# Designing a minibinder for an IS3 family transposase

The target is an IS3 family transposase from uncultured Fusobacterium sp.

Target sequence: MRRGSDIRKYLHLKFLAIKEIASSNNYSIKFLCEILKVNRKSYYKWLKRIPSKREKENEIIKEKILEIHNRVEGIYSSRRMTMNINRELDKKYSCKRIYRLKKEEVISSYIRFYNEKKLQKI

Starting binder sequence: EDLEEEFEEAREEFKEDFGDEYEPIFDLMTSDEEQEEFVSIFKLVRKNGKSPEDVIFLYHIIILLNLLE

Co-folded model of the target and the binder:
């Protein structure tokens, strides 16, 4: 039903969420893997991987996406965000790549917000 | 079926613990798929001794992940 490359990208987002939730909360990795329906051995393998040059570049792009988002109070389309990123970083990244990285940043921001809210209650 | 009963039990527990604050979220869970996913998360979270607030957070993460494909 789903293409193999799409499944891997979806799995990457789940692993990222588990890592970020676990870093700021007392949830066990076992529990998070059960909730998100991912294999725990696969998560630890992903966690121990060495980030590629592409992954390191993706982090830089995500930082710029967040910077632009904070500077612009409206919602940018994927195309408009891509044009701004390429202009500011002097690059030619695809719209598909920027769209995926925006999705990752949304998840990270929500987890960060929840973690900050939970700490304020304590 | 058991799903509707389990969903209503979870909804009542949230109301007892948190009052009406979360009722709008439950009103939006109208499909069997949404209710089944929430109940599954609820059982797993409660089995592990986590709060109803944690259930809502984890449910939102799953919904966001599904929307992002």
């Amino acid at each position: 039903m789903r293409r193999g490359s799409d499944i891997r990208k979806y799995l990457h987002l789940k692993f990222l969420a588990i890592k970020e939730i676990a870093s700021s909360n007392n949830y066990s990795i076992k529990f998070l893997c059960e909730i998100l329906k991912v294999n725990r051995k696969s998560y630890y393998k992903w966690l121990k991987r060495i980030p590629s040059k592409r992954e390191k570049e993706n982090e830089i792009i995500k930082e710029k996406i967040l910077e632009i988002h904070n500077r612009v109070e409206g919602i940018y389309s994927s195309r408009r965000m891509t044009m701004n990123i390429n202009r500011e970083l002097d690059k030619k990244y695809s719209c598909k790549r920027i769209y995926r990285l925006k999705k990752e940043e949304v998840i990270s921001s929500y987890i960060r917000f929840y973690n900050e809210k939970k700490l304020q209650k304590i | 079926e058991d799903l509707e009963e389990e969903f209503e039990e979870a909804r009542e527990e949230f109301k007892e613990d948190f009052g009406d604050e979360y009722e709008p979220i439950f009103d939006l869970m109208t499909s069997d798929e949404e209710q089944e996913e929430f109940v599954s998360i609820f059982k797993l979270v409660r089995k592990n001794g986590k709060s109803p607030e944690d259930v809502i957070f984890l449910y939102h993460i799953i919904i966001l992940l599904n929307l992002l494909e």

All structures and binding effects described here are predicted by computer, and none has been measured in a laboratory.

## I61A

What happens when I61, in the binder's fourth helix, shrinks to alanine?

The substitution is predicted to impair binding. Neither version can be placed reliably on the target, so contacts cannot explain the result. The starting design stays.

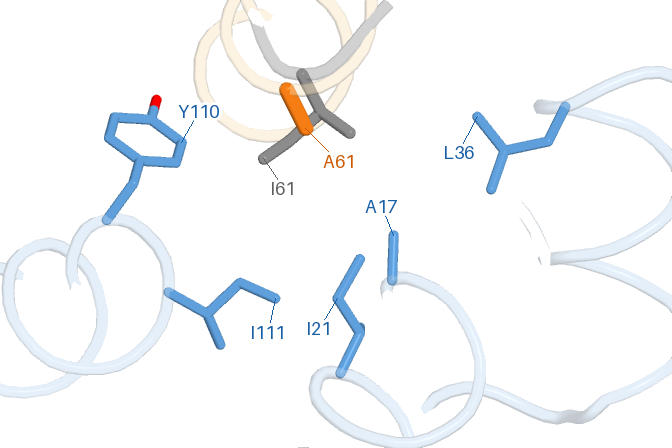
I61A near target A17, I21, L36, Y110 and I111, with the old side chain gray, the new one orange and target residues blue. Each close-up shows one of several predicted models, with close polar atoms joined by dashes; the text follows the consensus of the predictions, so the two can differ.

## E53A + D54F + I62L + L68K

How does helix 4 respond to losing two acids, swapping an isoleucine for leucine and gaining a lysine?

The predicted effect is negative. With no dependable binding arrangement before or after, the cause is unclear, and all four are dropped.

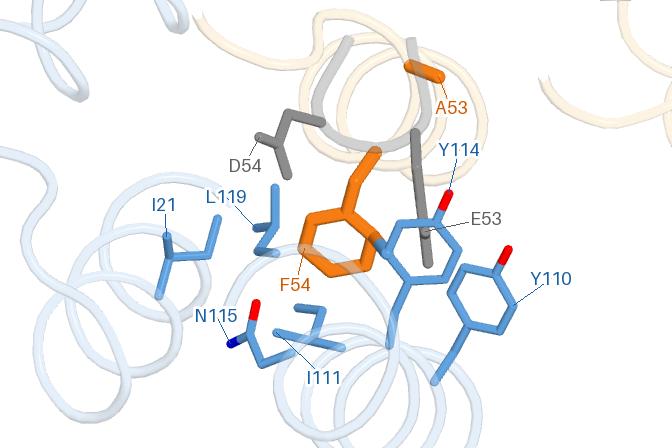
D54F and E53A near target I21, Y110, I111, Y114, N115 and L119, with the old binder superimposed on the new pose.

## L44Y

What does tyrosine do in place of L44 in the binder's third helix?

It is predicted to diminish binding and is set aside. The binder's placement remains too uncertain to suggest why.

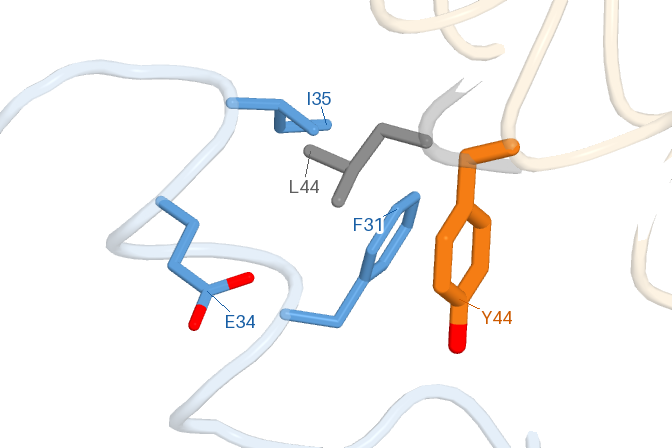
L44Y with target F31, E34 and I35.

## I41K + E53D + L65N + N66M

What comes of a lysine in helix 3 together with three substitutions in helix 4?

The mutant gives a predicted loss. Again there are no trustworthy contacts to compare, and the starting sequence remains the best design so far.

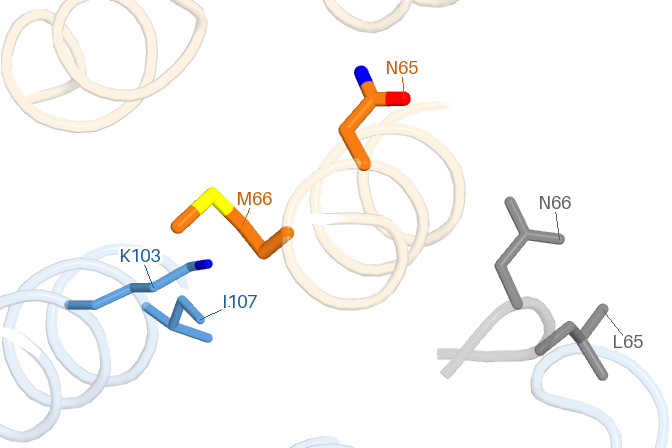
L65N and N66M near target K103 and I107, with the old binder superimposed on the new pose.

## K50H

What if histidine replaces K50 in the loop between binder helices 3 and 4?

This is predicted to boost binding greatly. The binder now takes a well-defined position, with H50 against target Y27 and F31. A compact, largely uncharged ring plausibly suits this aromatic patch better than a flexible, charged lysine. K50H is carried forward.

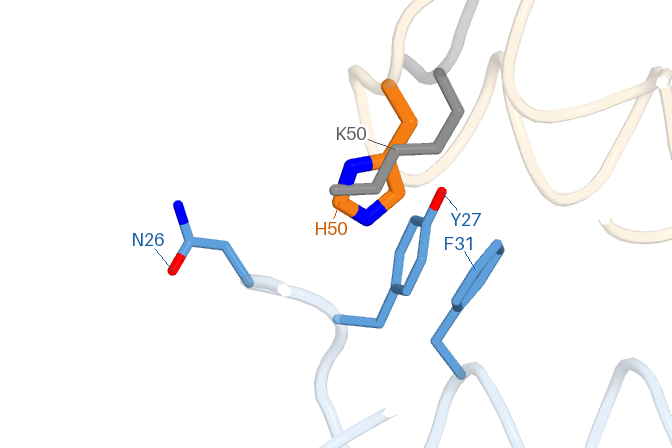
K50H beside target N26, Y27 and F31.

## I41L + H60F + I61V + E69V

How do four substitutions spread from helix 3 to the binder's last residue fare?

Together they are predicted to impair binding, and none is kept. Binder L41 still meets target I35. Binder F60 rests against target Y110 but cannot make histidine's hydrogen bond to it. Target I111 touches binder F57 instead of position 61, and binder V69 gives up a salt bridge to target R2. The bridge from binder E37 to target K37 also goes. Lost polar contacts may be responsible, but no single substitution can be blamed.

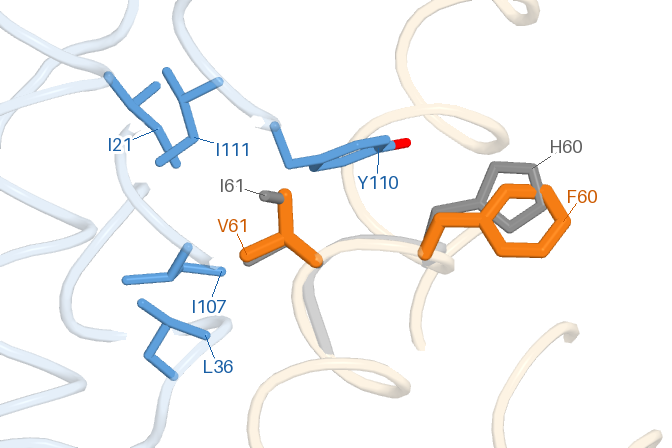
I61V and H60F among target I21, L36, I107, Y110 and I111.

## H50F

How does phenylalanine compare with histidine at binder position 50?

It brings a large predicted loss, so H50 stays. The new ring still meets target Y27 and F31, but other contacts vanish: binder E37 with target K37, binder L58 with target I35, and binder E69 with target R2. The larger, nonpolar ring may shift how the whole binder sits.

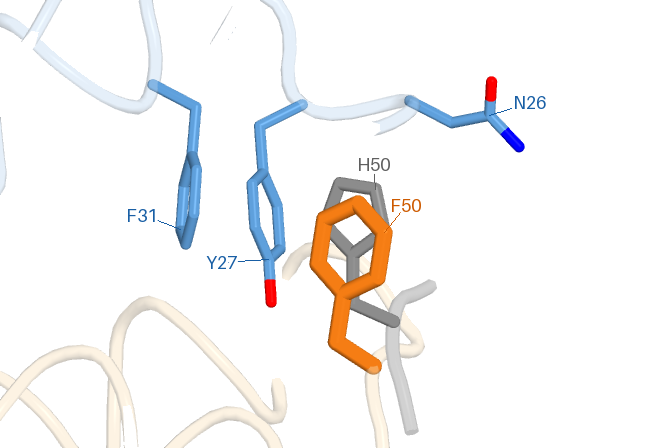
H50F beside target N26, Y27 and F31.

## D54E

Does it matter if the acid at binder position 54, in helix 4, grows by one carbon?

The predicted effect is negative, and D54 is retained. Glutamate still touches target Y27 but loses the hydrogen bond, suggesting that aspartate's shorter reach places the acid better. Elsewhere, binder F57 gains target I111, while binder I41 parts from target I35.

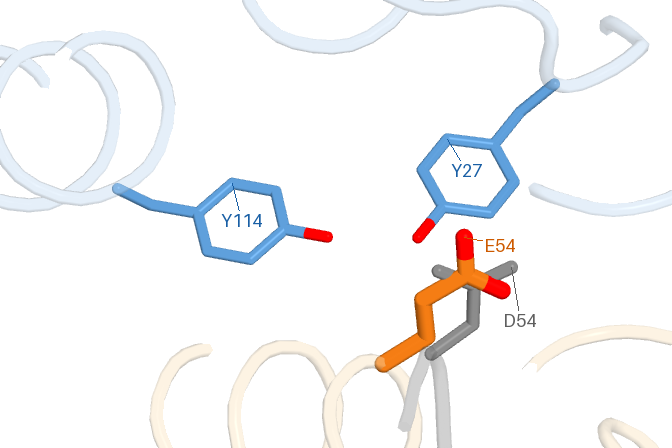
D54E with target Y27 and Y114.

## H50S

What does a small, polar serine do at binder position 50?

It is predicted to diminish binding sharply, and the mutant no longer has a reliable placement. Serine is probably too small to cover target Y27 and F31 as histidine does. H50 remains.

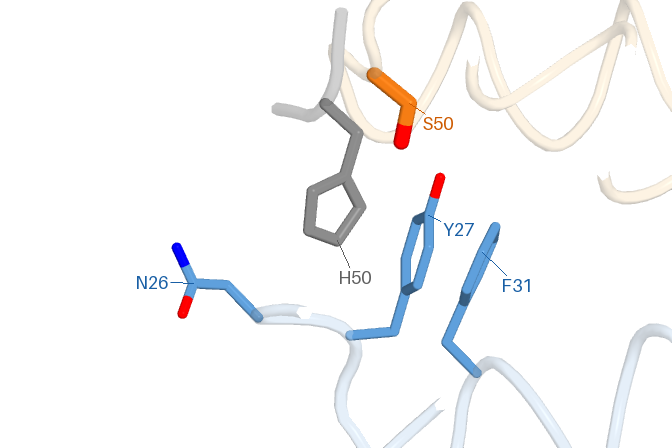
H50S beside target N26, Y27 and F31.

## V45M

What follows when binder V45, in helix 3, becomes the longer methionine?

A large predicted loss follows, and the mutant is discarded. Valine touches target F31, whereas methionine reaches target Y27 too. Binder L44 gains target F31, and binder D54 gains polar links to target Y114 and K118. However, binder I61, I62 and L64 lose target I21, I35 and V106, respectively. The extra length may lever helix 4 away from its hydrophobic partners.

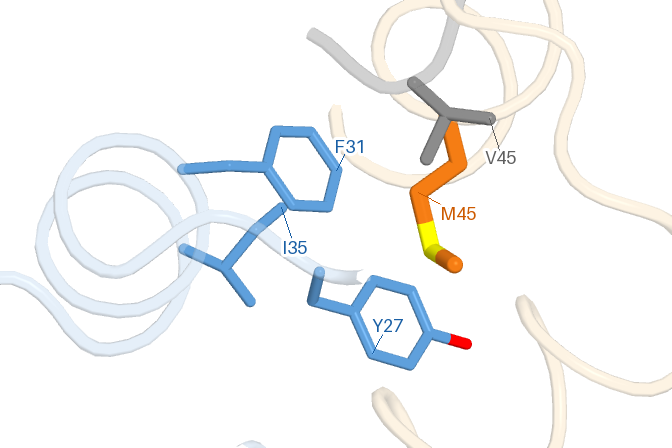
V45M near target Y27, F31 and I35.

## L44W

How does the binder fare with tryptophan at position 44?

The predicted effect is strongly negative, so L44 stays. Leucine lies against target E34 and I35, while the mutant cannot be positioned with confidence. The bulky double ring may not fit against that target helix.

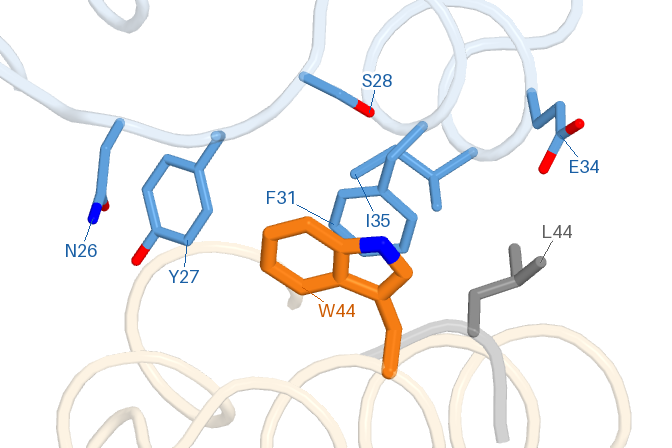
L44W with target N26, Y27, S28, F31, E34 and I35.

## E37I + I41P + L44Y + F57L

What happens when three helix 3 residues change along with F57 in helix 4?

The combination is predicted to impair binding severely and is dropped. Beforehand, binder E37 pairs with target K37, binder I41 and L44 meet target I35, and binder F57 sits among target I21, Y110 and Y114. Afterward, the binding arrangement is uncertain. Proline may disrupt helix 3 and leucine may underfill the space left by F57, but these effects cannot be separated.

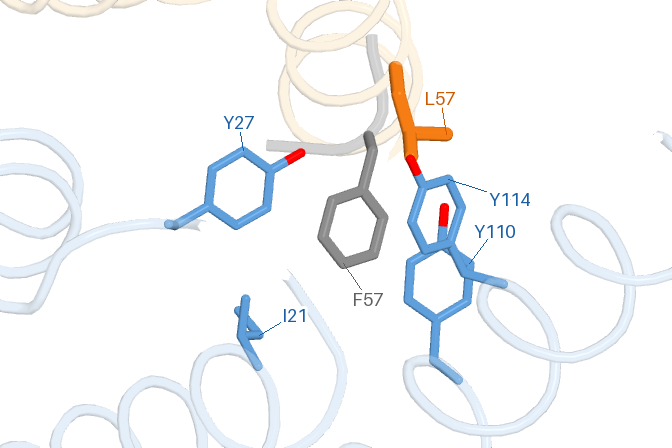
F57L near target I21, Y27, Y110 and Y114, with the mutant superimposed on the earlier design's pose.

## E69V

What does valine at the binder's last position do by itself?

Predicted binding is essentially unchanged, and E69 stays. Valine keeps the contact with target Y10 but loses the salt bridge to target R2, and binder L65 loses target L36. The bridge appears to matter little, as is common at a mobile chain end.

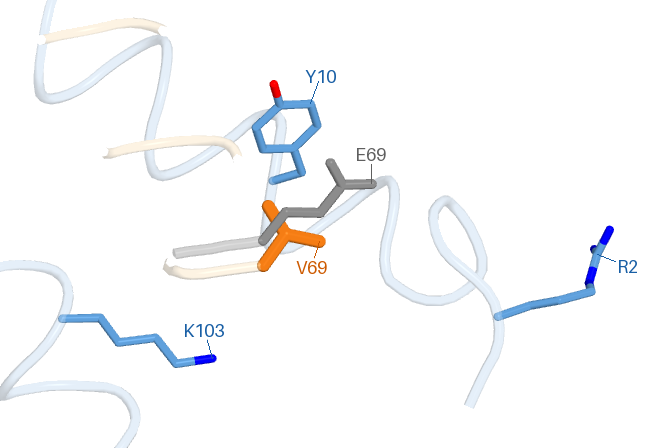
E69V near target R2, Y10 and K103.

## L28A + I61V

What is the effect of trimming both L28 in binder helix 2 and I61 in helix 4?

The pair is predicted to improve binding and joins the best design so far. Position 28 has no lasting contact with the target in either form. Binder V61 keeps target I21 and Y110 but releases I111, which binder F57 picks up. Binder L65 gains target Y10, while binder L68 loses target I107. Valine may let helix 4 settle differently, though I61V also appears in an earlier rejected mutant and cannot take sole credit.

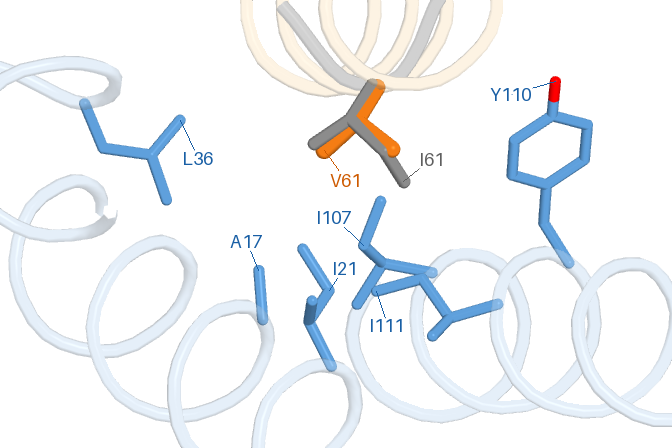
I61V among target A17, I21, L36, I107, Y110 and I111.

## H60Q + E69Q

What do glutamines do at binder positions 60 and 69?

The predicted effect is about neutral, and the pair is not adopted. Position 60 trades packing against target Y110 for a hydrogen bond to it, perhaps an even exchange. Position 69 touches target Y10 either way.

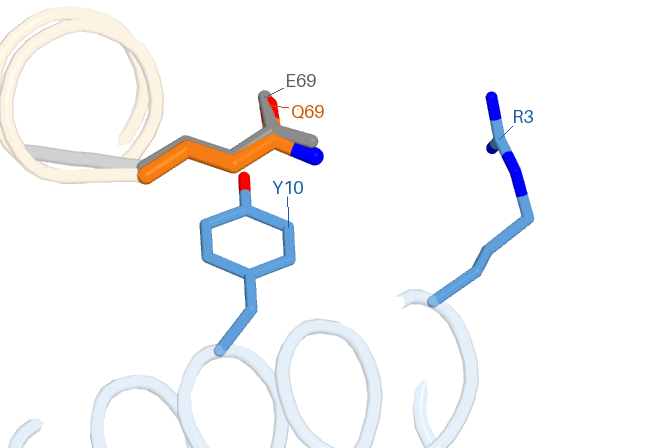
E69Q with target R3 and Y10.

## D54M

How does a hydrophobic methionine compare with binder D54?

It is predicted to diminish binding greatly, so D54 stays. In the best design so far, aspartate hydrogen-bonds to target Y27 and forms a salt bridge with target K118. Methionine lies against target Y27 and Y114 but makes neither polar link. Together with D54E, this suggests that a well-placed hydrogen bond matters more here than added surface.

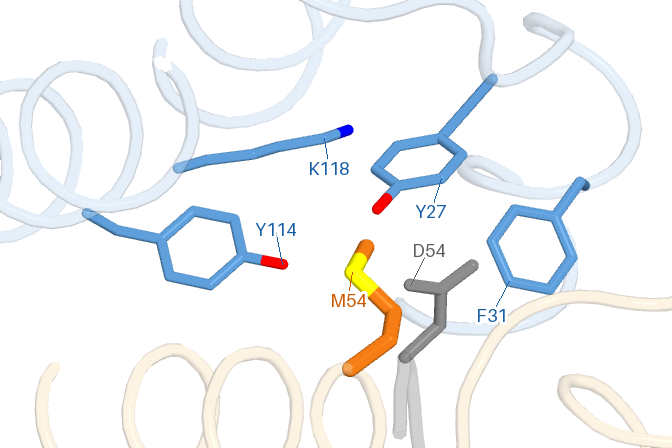
D54M near target Y27, F31, Y114 and K118.

## H50L

What about leucine at binder position 50?

The result is a predicted loss, and histidine is kept. Leucine still contacts target Y27 and F31, but binder I41 and L58 both lose target I35. As with phenylalanine, covering the aromatic patch seems insufficient. Histidine's particular shape and polarity may help keep the neighboring helices in place.

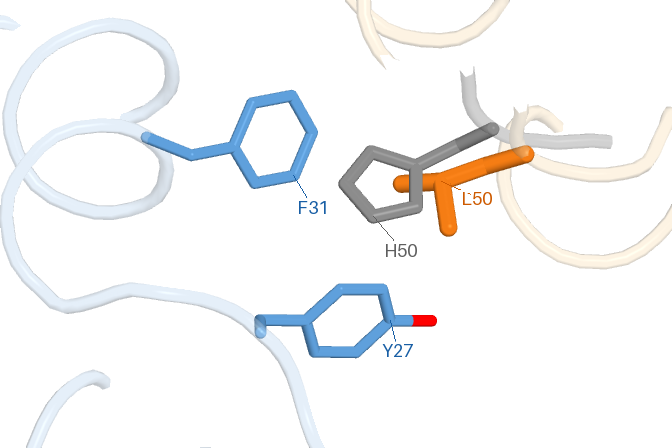
H50L beside target Y27 and F31.

## I62V

What happens when binder I62, in helix 4, is shortened to valine?

The substitution is predicted to boost binding and is carried forward. Isoleucine rests against target I35 and L36, which valine only grazes. Binder L58 gains target Y27, while binder L65 loses target Y10. Less bulk may ease the fit, although the contacts alone do not clearly explain the result.

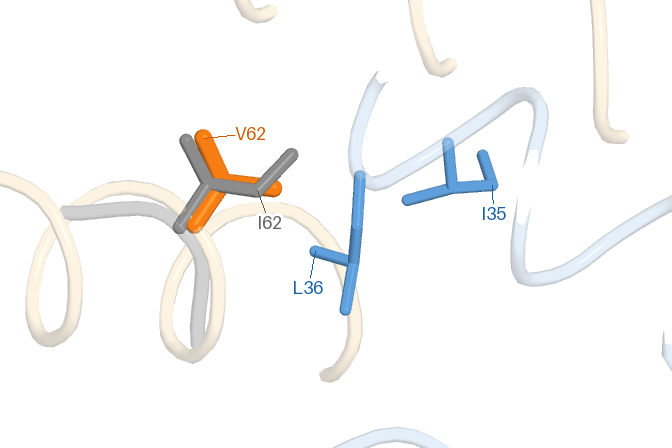
I62V next to target I35 and L36.

## D17E + V45T + N66E + E69Q

How do substitutions in binder helices 1, 3 and 4 combine with a terminal glutamine?

They yield a predicted gain, and all four are kept. Position 17 makes no consistent target contact. Like the residues they replace, binder T45 meets target F31, while binder E66 brushes target Y10 and binder Q69 rests against it. Binder L44 gains target F31 and binder L68 gains target V106, whereas binder E37 loses its salt bridge to target K37 and binder L58 loses target I35. These mixed shifts do not single out a cause.

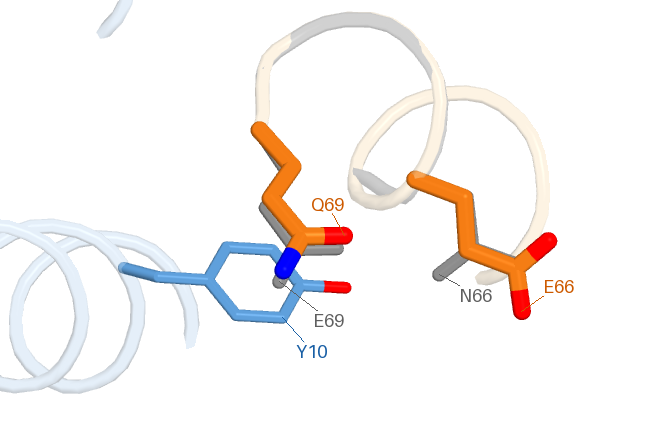
E69Q and N66E near target Y10.

## The final design

The best design overall carries D17E + L28A + V45T + K50H + I61V + I62V + N66E + E69Q. It shows a large predicted gain over the start and has a confidently modelled interface.

Final binder sequence: EDLEEEFEEAREEFKEEFGDEYEPIFDAMTSDEEQEEFVSIFKLTRKNGHSPEDVIFLYHVVILLELLQ

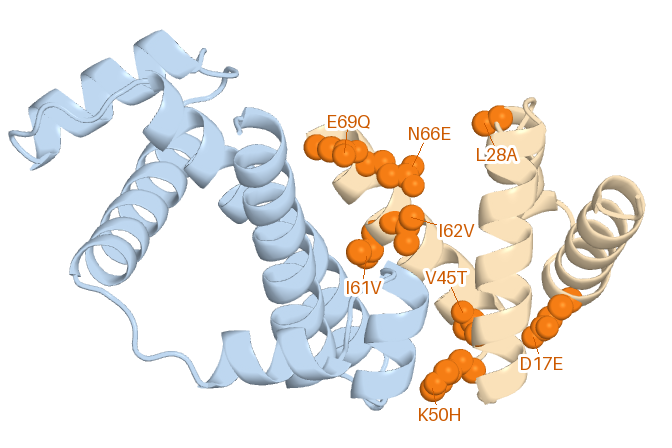
The final complex, with the target pale blue, the binder pale orange and side chains that differ from the start as orange spheres.

## What this target wants from a binder

The predictions favor a largely hydrophobic face on binder helix 4. Its aromatic F57 meets target I21, Y110, I111 and Y114, with binder H60 and V61 also against Y110. Binder leucines 64, 65 and 68 extend this face over a surface that includes target L13, L36, V106 and I107. F57 and these leucines are never changed alone, so the case for them rests mainly on the modelled structure.

Around target Y27 and F31, the predictions favor histidine at binder position 50 and a short, hydrogen-bonding aspartate at 54, supported by L58. Binder helix 3 covers target F31 and I35 with modestly sized side chains: I41, L44, T45 and N48. Valine is favored over isoleucine at binder position 62 and is accommodated at 61 alongside L28A. Position 69 tolerates glutamate, valine or glutamine.

The predictions disfavor lysine, serine, leucine or phenylalanine at binder position 50, glutamate or methionine at 54, large aromatics at 44 and methionine at 45. They favor side chains that let both helices sit against the target together, since extra contact at one position can cost packing elsewhere.